The target is a cytochrome c domain-containing protein from Alphaproteobacteria; the sequence used may represent a single domain. Its binding site spans several helical segments and the loops beside them, and a 63-residue minibinder meets it with two helices.

Target sequence: MKMRRVLATIAVLSLAQNRVLAQEMSYGETEFLASCAVCHGEDGKGHGPLAPELVRQPADLTRLSDRNGGDFPYNRVFAVIDGRYTVPGHGNREMPVWGRQFLEQDVKMYGPSGGEILTTERIHELTGYVQSIQR

Starting binder sequence: MTRQELRARYAAINAVVLLAFVRAQRGPDDYEAMRRARRRVVGYLRRRGVPEDVIRLAVRLSR

Co-folded model of the target and the binder:
């Protein structure tokens, strides 16, 4: 009886620990793994499993602050992920227009207004995650 | 639906988007690149724990 209770306790604690760790993963990290990591890698360094099939190497996302004088360029990163608004004179777009793709998904679930809110929040979460992985 | 399960489903949906993006970059007739890209994406989805039926759907929709 004592051995069965010890084994059951260990199993319950192990399951609880796994759920707590999963719940602590940010929404931004979850979205990054779903949308970005296949190209940029789970470490964000630009060597994800799909990278060899792309025309251009995905950027190393961990060096954006370093390349910007130590300051994370939040609004620019947000705008690049979003991609729905182009600025004349910028280079070719080398990444999916996630703002359009997210919006198409999100309006199907939440209607036009709710979809735009969720799309904007998803891009903020992604931008914040990219900020969190700067070296 | 668990957070992990939702993540797996979004990863599959986004894989279709990414494969369409590869096709747009490489042109409509680069079938070898598309075959390699699908194989690489399937490997990623499996590593993320995406159910096989969801992976098969994503592959079907990407063709």
């Amino acid at each position: 009886m004592k051995m069965r209770r010890v084994l059951a306790t260990i199993a319950v604690l192990s399951l609880a620990q796994n759920r707590v760790l999963a719940q602590e993963m940010s929404y931004g990290e979850t979205e990054f793994l779903a949308s970005c990591a296949v190209c940029h890698g789970e470490d964000g360094k630009g060597h994800g499993p799909l990278a060899p099939e792309l025309v251009r190497q995905p950027a190393d996302l961990t060096r954006l602050s370093d390349r910007n004088g130590g300051d994370f360029p939040y609004n620019r990163v947000f705008a690049v992920i979003d991609g729905r608004y182009t600025v004349p004179g910028h280079g070719n777009r080398e990444m999916p227009v996630w703002g359009r793709q997210f919006l198409e998904q999100d309006v199907k679930m939440y209607g036009p207004s709710g979809g735009e809110i969720l799309t904007t929040e998803r891009i903020h979460e992604l931008t914040g995650y990219v900020q969190s992985i700067q070296r | 639906m668990t957070r992990q399960e939702l993540r797996a489903r979004y990863a599959a949906i986004n894989a279709v988007v990414l494969l369409a993006f590869v096709r747009a970059q490489r042109g409509p007739d680069d079938y070898e690149a598309m075959r390699r890209a699908r194989r690489r994406v399937v490997g990623y989805l499996r590593r993320r724990g995406v159910p096989e039926d969801v992976i098969r759907l994503a592959v079907r929709l990407s063709r």

Binder helix 1 runs past target A34, S35, W98, Q101 and Q105 to the loops bearing L54 and P96. Binder helix 2 faces target L33, V38 and the stretch from P49 to the acidic E53. All structures shown here, and all gains, losses and ties in binding, are computed rather than measured. Each variant is made from, and compared with, the best design so far, called the baseline.

## Variant 1: F21T

Computationally, the binder carrying F21T binds comparably to the starting design. In helix 1, F21 rests against target L54, E94, M95 and P96, whereas threonine only grazes target R93, E94 and P96. The contacts do not explain why so much packing can be given up without a clear cost. The baseline keeps F21.

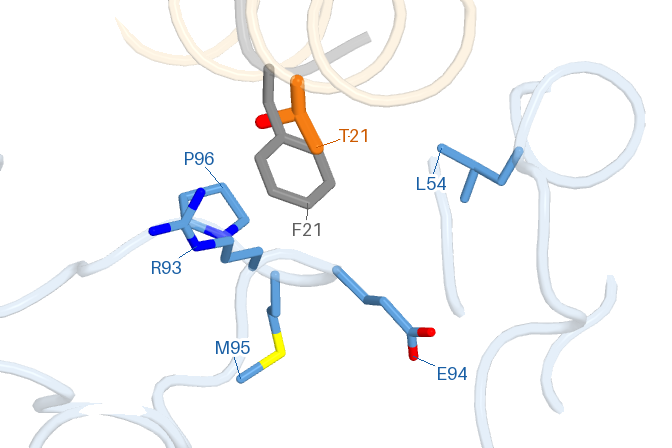
F21T is shown with the old side chain in gray, the new one in orange, and target L54, R93, E94, M95 and P96 in blue. In every panel, a dashed line is a polar contact in that particular model; some don't hold up in repeat predictions, and the text doesn't count them.

## Variant 2: V41M

Once V41M is made, the predicted interaction with the target is strengthened. This helix 2 position trades contact with target L50 for contact with target V38, while binder V17 and L18 lose their packing against target W98 and V38, respectively. The longer, more flexible methionine may fit the hydrophobic surface at V38 better than valine can. V41M enters the baseline.

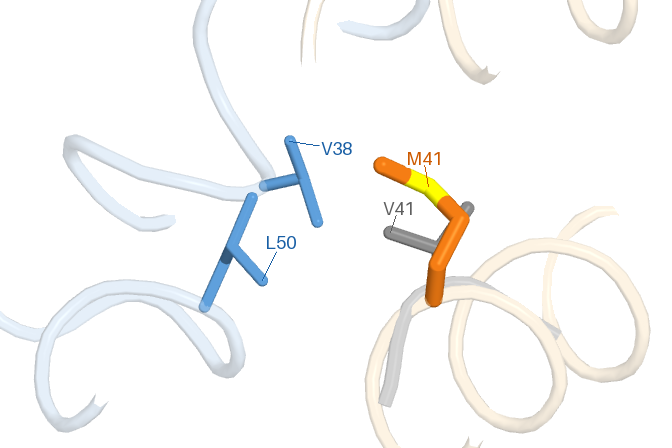
V41M is shown with target V38 and L50.

## Variant 3: Y44M

Y44M is predicted to bind far more loosely than the baseline. Y44, in helix 2, hydrogen-bonds to the backbone of target L33 and lies against target V38 and P49. Methionine retains only the V38 contact, and binder V17 and L18 both lose touch with target P96. Tyrosine probably suits this site because it combines a broad ring with a hydrogen-bonding hydroxyl. Y44 stays.

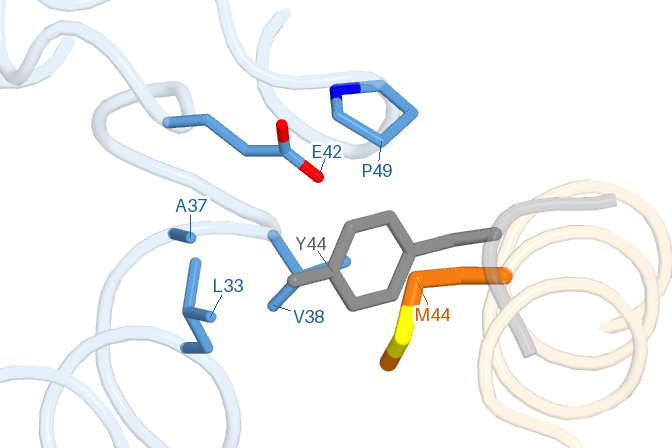
Y44M is shown with target L33, A37, V38, E42 and P49.

## Variant 4: R47V

The computed verdict on R47V is neutral for binding. R47, in helix 2, only brushes target P49, and valine makes no lasting contact, as might be expected at the edge of an interface. Binder R26 gains a hydrogen bond to the backbone of target E53 without evident benefit. The baseline is unchanged.

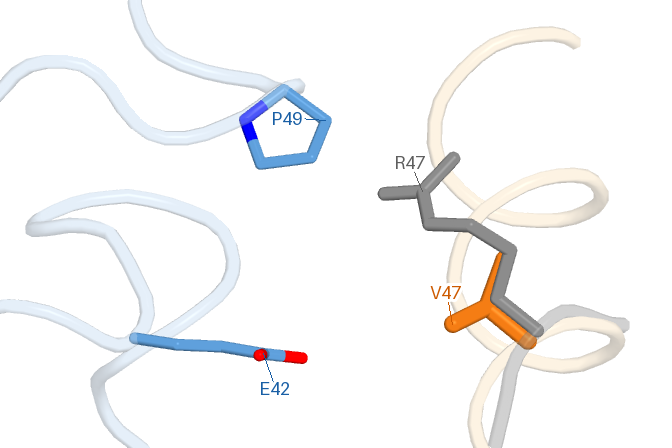
R47V is shown with target E42 and P49.

## Variant 5: R7H and V22Y

For predicted binding to the target, R7H with V22Y is detrimental. Both lie in helix 1. Position 7 shifts from target T30 to L33 and A34, while position 22 leaves target L50 to lie against E53 and L54, hydrogen-bonding to the E53 backbone. Binder N14 gains packing against target S35, but binder Y10 loses target Q105, binder F21 loses target L54, and binder Q25 loses its hydrogen bond to the target V55 backbone.

The bulky tyrosine may displace its neighbors, although its effect cannot be separated from that of the histidine. Neither substitution is kept.

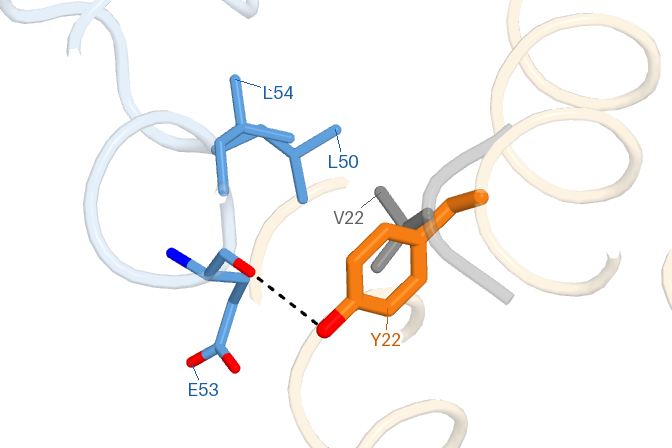
V22Y is shown with target L50, E53 and L54.

## Variant 6: R40W

In the calculations, the binder carrying R40W compares very unfavorably with the baseline. R40, in helix 2, forms a salt bridge with target E53, hydrogen-bonds to the target P49 backbone, and lies along P49, P52 and E53. The tryptophan variant cannot be placed reliably, so its contacts are unknown. Loss of arginine's charge and flexible reach is a plausible cause, and R40 is retained.

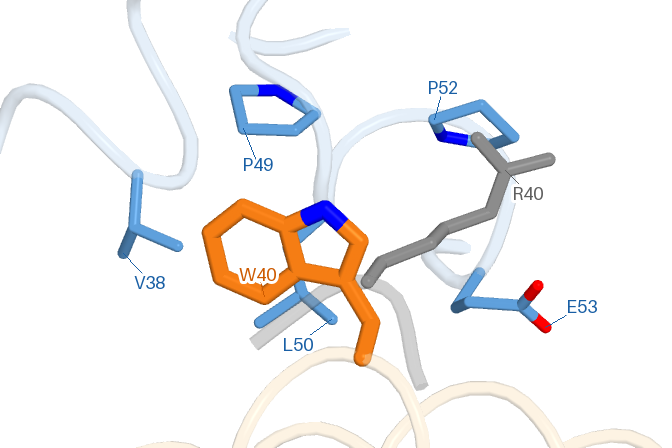
R40W is shown with target V38, P49, L50, P52 and E53.

## Variant 7: N14S and V17N

With N14S and V17N in place, the modelled interaction is preserved at about the baseline level. In helix 1, N14 hydrogen-bonds to target S35 and the A34 backbone and touches A34 and W98; serine keeps only the S35 bond. Asparagine at binder position 17 gives up target P96 but adds a hydrogen bond to its contact with target Q101.

Elsewhere, binder R26 bonds to the target E53 backbone, while binder Y10 and L18 lose target Q105 and P96, respectively. New polar contacts may offset the losses. Neither substitution is carried forward.

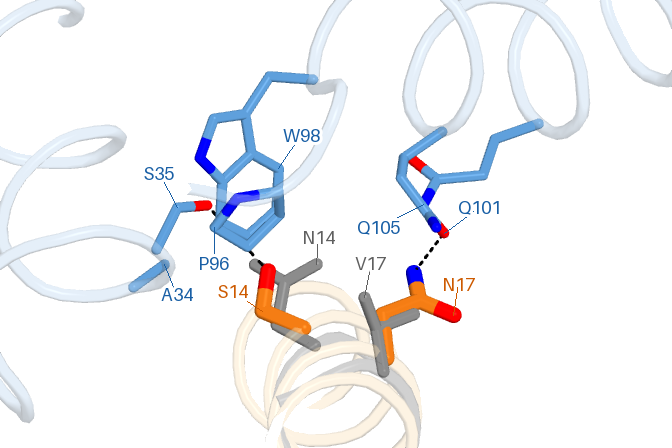
N14S and V17N are shown with target A34, S35, P96, W98, Q101 and Q105.

## Variant 8: A33N

A33N is probably indistinguishable from the baseline in predicted affinity. A33, in helix 2, scarcely reaches target E53, whereas asparagine hydrogen-bonds to both its backbone and its side chain. Binder V17 loses contact with target P96. The new bonds may do little more than replace bonds to water. The baseline keeps A33.

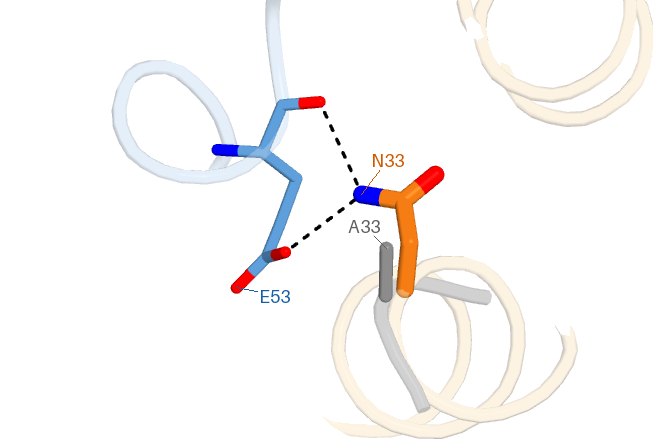
A33N is shown with target E53.

## Variant 9: I13Y and V22M

The pairing of I13Y and V22M is computed to destabilize binding. In helix 1, tyrosine keeps the contact of I13 with target Q105 and adds hydrogen bonds to target Q101 and E104. Methionine keeps the contact of V22 with target L50 and extends to E53 and L54. Binder R26 also bonds to the target E53 backbone.

However, binder F21 loses target L54, and binder Q25 loses both its packing and its backbone hydrogen bond with target V55. Similar losses accompany V22Y, which suggests crowding by large residues at position 22, though neither variant isolates that effect. Both substitutions are set aside.

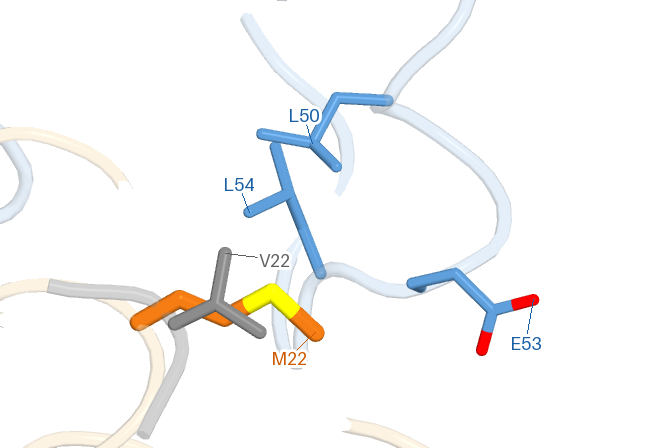
V22M is shown with target L50, E53 and L54.

## Variant 10: L18Y and R48H

For modelled binding, L18Y with R48H is strongly detrimental. L18, in helix 1, touches target P96 and W98; tyrosine instead lies against target S35, V38, L50 and W98 and hydrogen-bonds to the A34 and S35 backbones. In helix 2, position 48 exchanges packing against target L33 for a hydrogen bond to target E42. Binder R3 gains contact with target E24 and Y27.

These added contacts do not account for the result. Fitting a large polar ring into the middle of the interface may be costly, as may shortening residue 48. The baseline takes neither change.

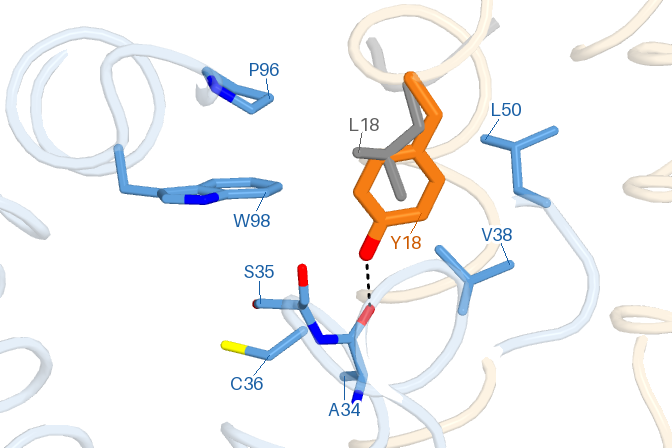
L18Y is shown with target A34, S35, C36, V38, L50, P96 and W98.

## Variant 11: R40F

Computationally, the binder carrying R40F binds much less favorably than the baseline. From helix 2, phenylalanine reaches target V38, P49 and L50, but it forfeits arginine's salt bridge with E53 and hydrogen bond to the P49 backbone. Binder Y44 also loses its packing against target V38 and P49, and some helix 1 contacts rearrange. Together with R40W, this suggests that aromatic bulk cannot replace arginine's polar interactions here. R40 stays.

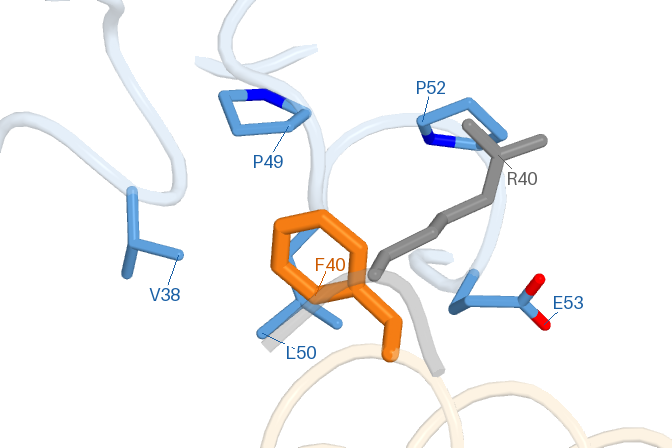
R40F is shown with target V38, P49, L50, P52 and E53.

## Variant 12: I13E and L18V

Once I13E and L18V are made, the interaction is predicted to strengthen. In helix 1, glutamate replaces isoleucine's packing against target Q105 with a hydrogen bond and forms a salt bridge with target K108. Valine at position 18 keeps target W98 and releases P96. New hydrogen bonds link binder Y10 to the target Q105 backbone, binder N14 to target Q101, and binder R26 to the target E53 backbone, while binder R7 loses target T30.

Better polar pairing, a closer fit around the smaller valine, or both could be responsible. The two substitutions enter the baseline together.

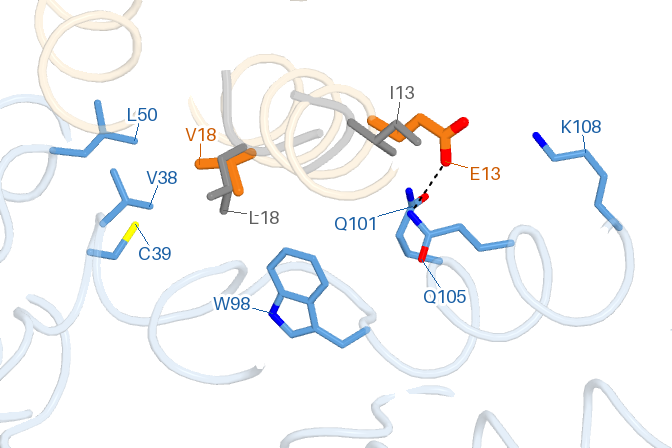
L18V and I13E are shown with target V38, C39, L50, W98, Q101, Q105 and K108.

## Variant 13: R36N

R36N is expected to bind about as tightly as the baseline. Asparagine at this helix 2 position stays against target E53 but loses the salt bridge. That bridge may be dispensable because binder R40 already pairs with the same glutamate. The baseline keeps R36.

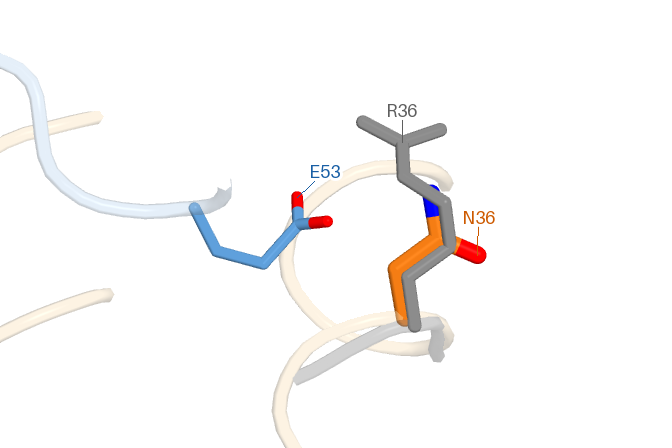
R36N is shown with target E53.

## Variant 14: R26D and A33V

For R26D with A33V, the computed verdict is neutral. In helix 1, aspartate loses the hydrogen bond from R26 to the target E53 backbone and only skims target V55. In helix 2, valine is as marginal to target E53 as alanine is. Binder Q25 picks up a bond to that same backbone and contact with target L54, which may compensate. Neither substitution is adopted.

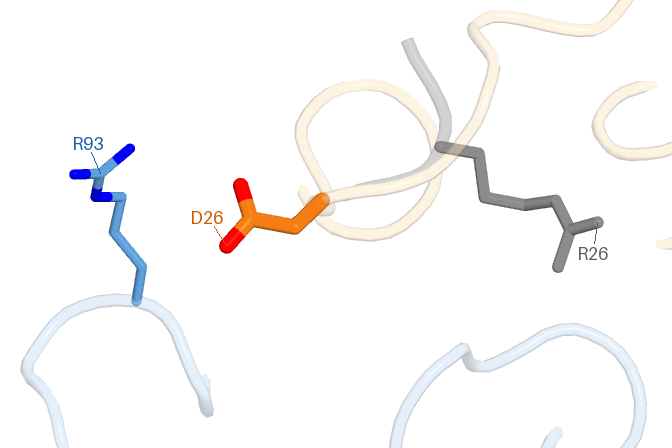
R26D is shown near target R93, with the old binder superimposed on the new pose.

## Variant 15: R7F

For binding to the target, R7F is predicted to be beneficial. In the baseline, R7 near the start of helix 1 has no persistent target contact, whereas phenylalanine settles against target L33 and A34. Binder R3 and L6 gain contact with target Y27, and binder Y10 gains target E31 while losing its bond to the Q105 backbone.

The ring probably covers a nonpolar patch and helps seat this end of the helix. Histidine reaches the same patch in variant 5, but it is more polar and is accompanied there by V22Y. R7F joins the baseline.

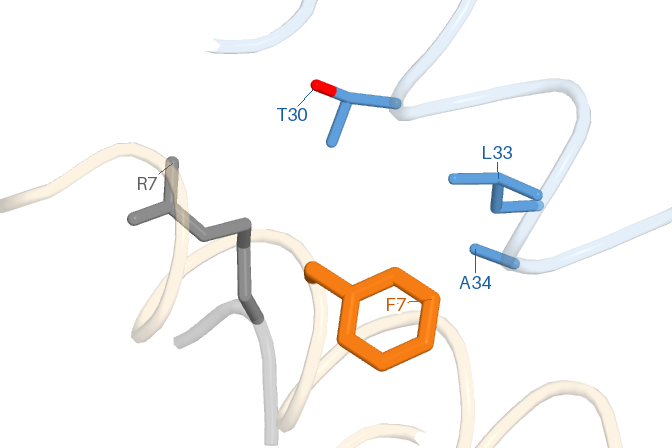
R7F is shown with target T30, L33 and A34.

## Variant 16: R36M

The binder carrying R36M is computed to bind comparably to the baseline. Methionine preserves the packing of this helix 2 position against target E53 without the salt bridge, and binder R40 loses its hydrogen bond to the target P49 backbone. As with R36N, the charge at position 36 appears unnecessary. The baseline is unchanged.

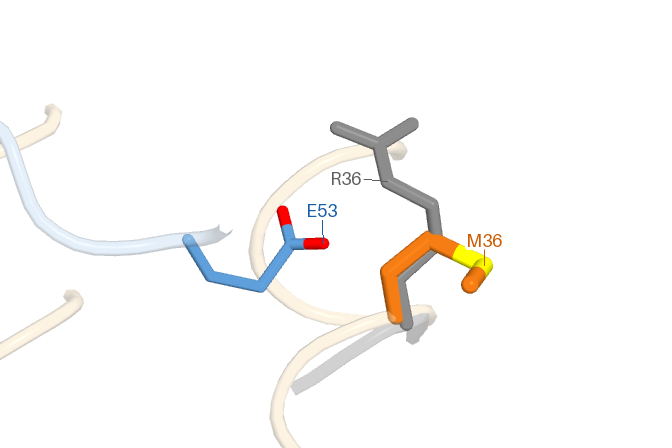
R36M is shown with target E53.

## Variant 17: M41I

After M41I is made, the predicted interaction remains much as in the baseline. Isoleucine in helix 2 keeps target V38 and adds target L50, and binder V18 also gains contact with V38. Methionine and isoleucine both reach V38, unlike the original valine, which may explain their similar standing. M41 is retained.

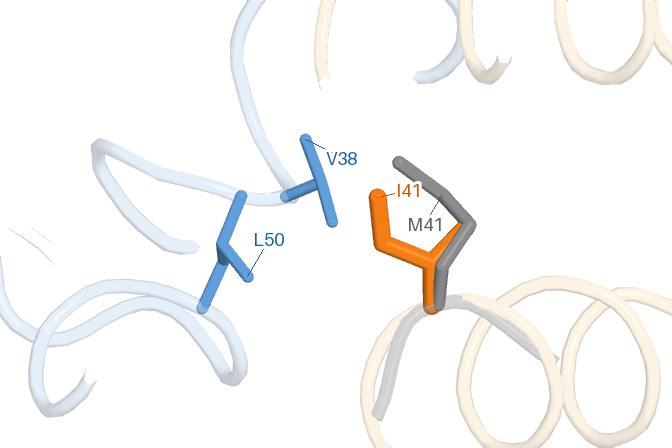
M41I is shown with target V38 and L50.

## The design and its interface

The best design overall is variant 15, which carries R7F, I13E, L18V and V41M. It is predicted to bind far better than the starting design, and its interface is modelled with confidence.

Final binder sequence: MTRQELFARYAAENAVVVLAFVRAQRGPDDYEAMRRARRRMVGYLRRRGVPEDVIRLAVRLSR

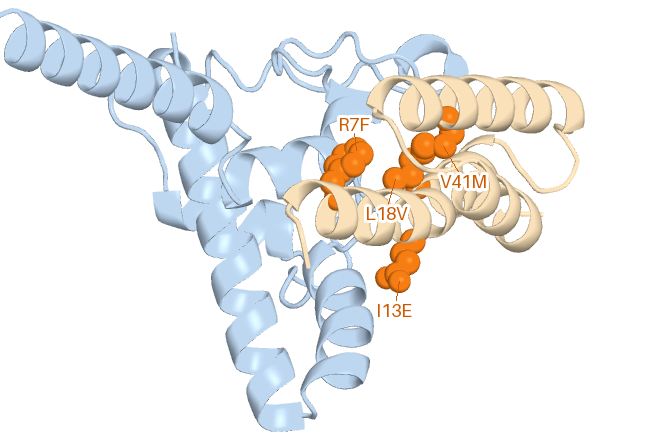
The whole final complex is shown with the target in pale blue, the binder in pale orange, and the side chains that differ from the start as orange spheres.

On binder helix 2, the predictions favor arginine at position 40 to pair with target E53, and tyrosine at 44 to cover target V38 and P49 while bonding to the L33 backbone. Between them, position 41 does best with a hydrophobic residue that reaches target V38, such as methionine or isoleucine.

On binder helix 1, they favor phenylalanine at 7 against target L33 and A34. They also favor glutamate at 13 together with valine at 18, facing target Q105 and W98; the glutamate's bond to Q105 persists in the final model, but its salt bridge with target K108 does not. Binder positions 21, 33, 36 and 47 tolerate the substitutions tried, as do 14, 17 and 26 within paired changes.

The predictions argue against aromatic residues at binder position 40 and methionine at 44. With less certainty about the residue responsible, they also disfavor enlarging V22 and combining L18Y with R48H. Extra contacts alone are a poor guide on this target, particularly when neighboring binder residues lose theirs.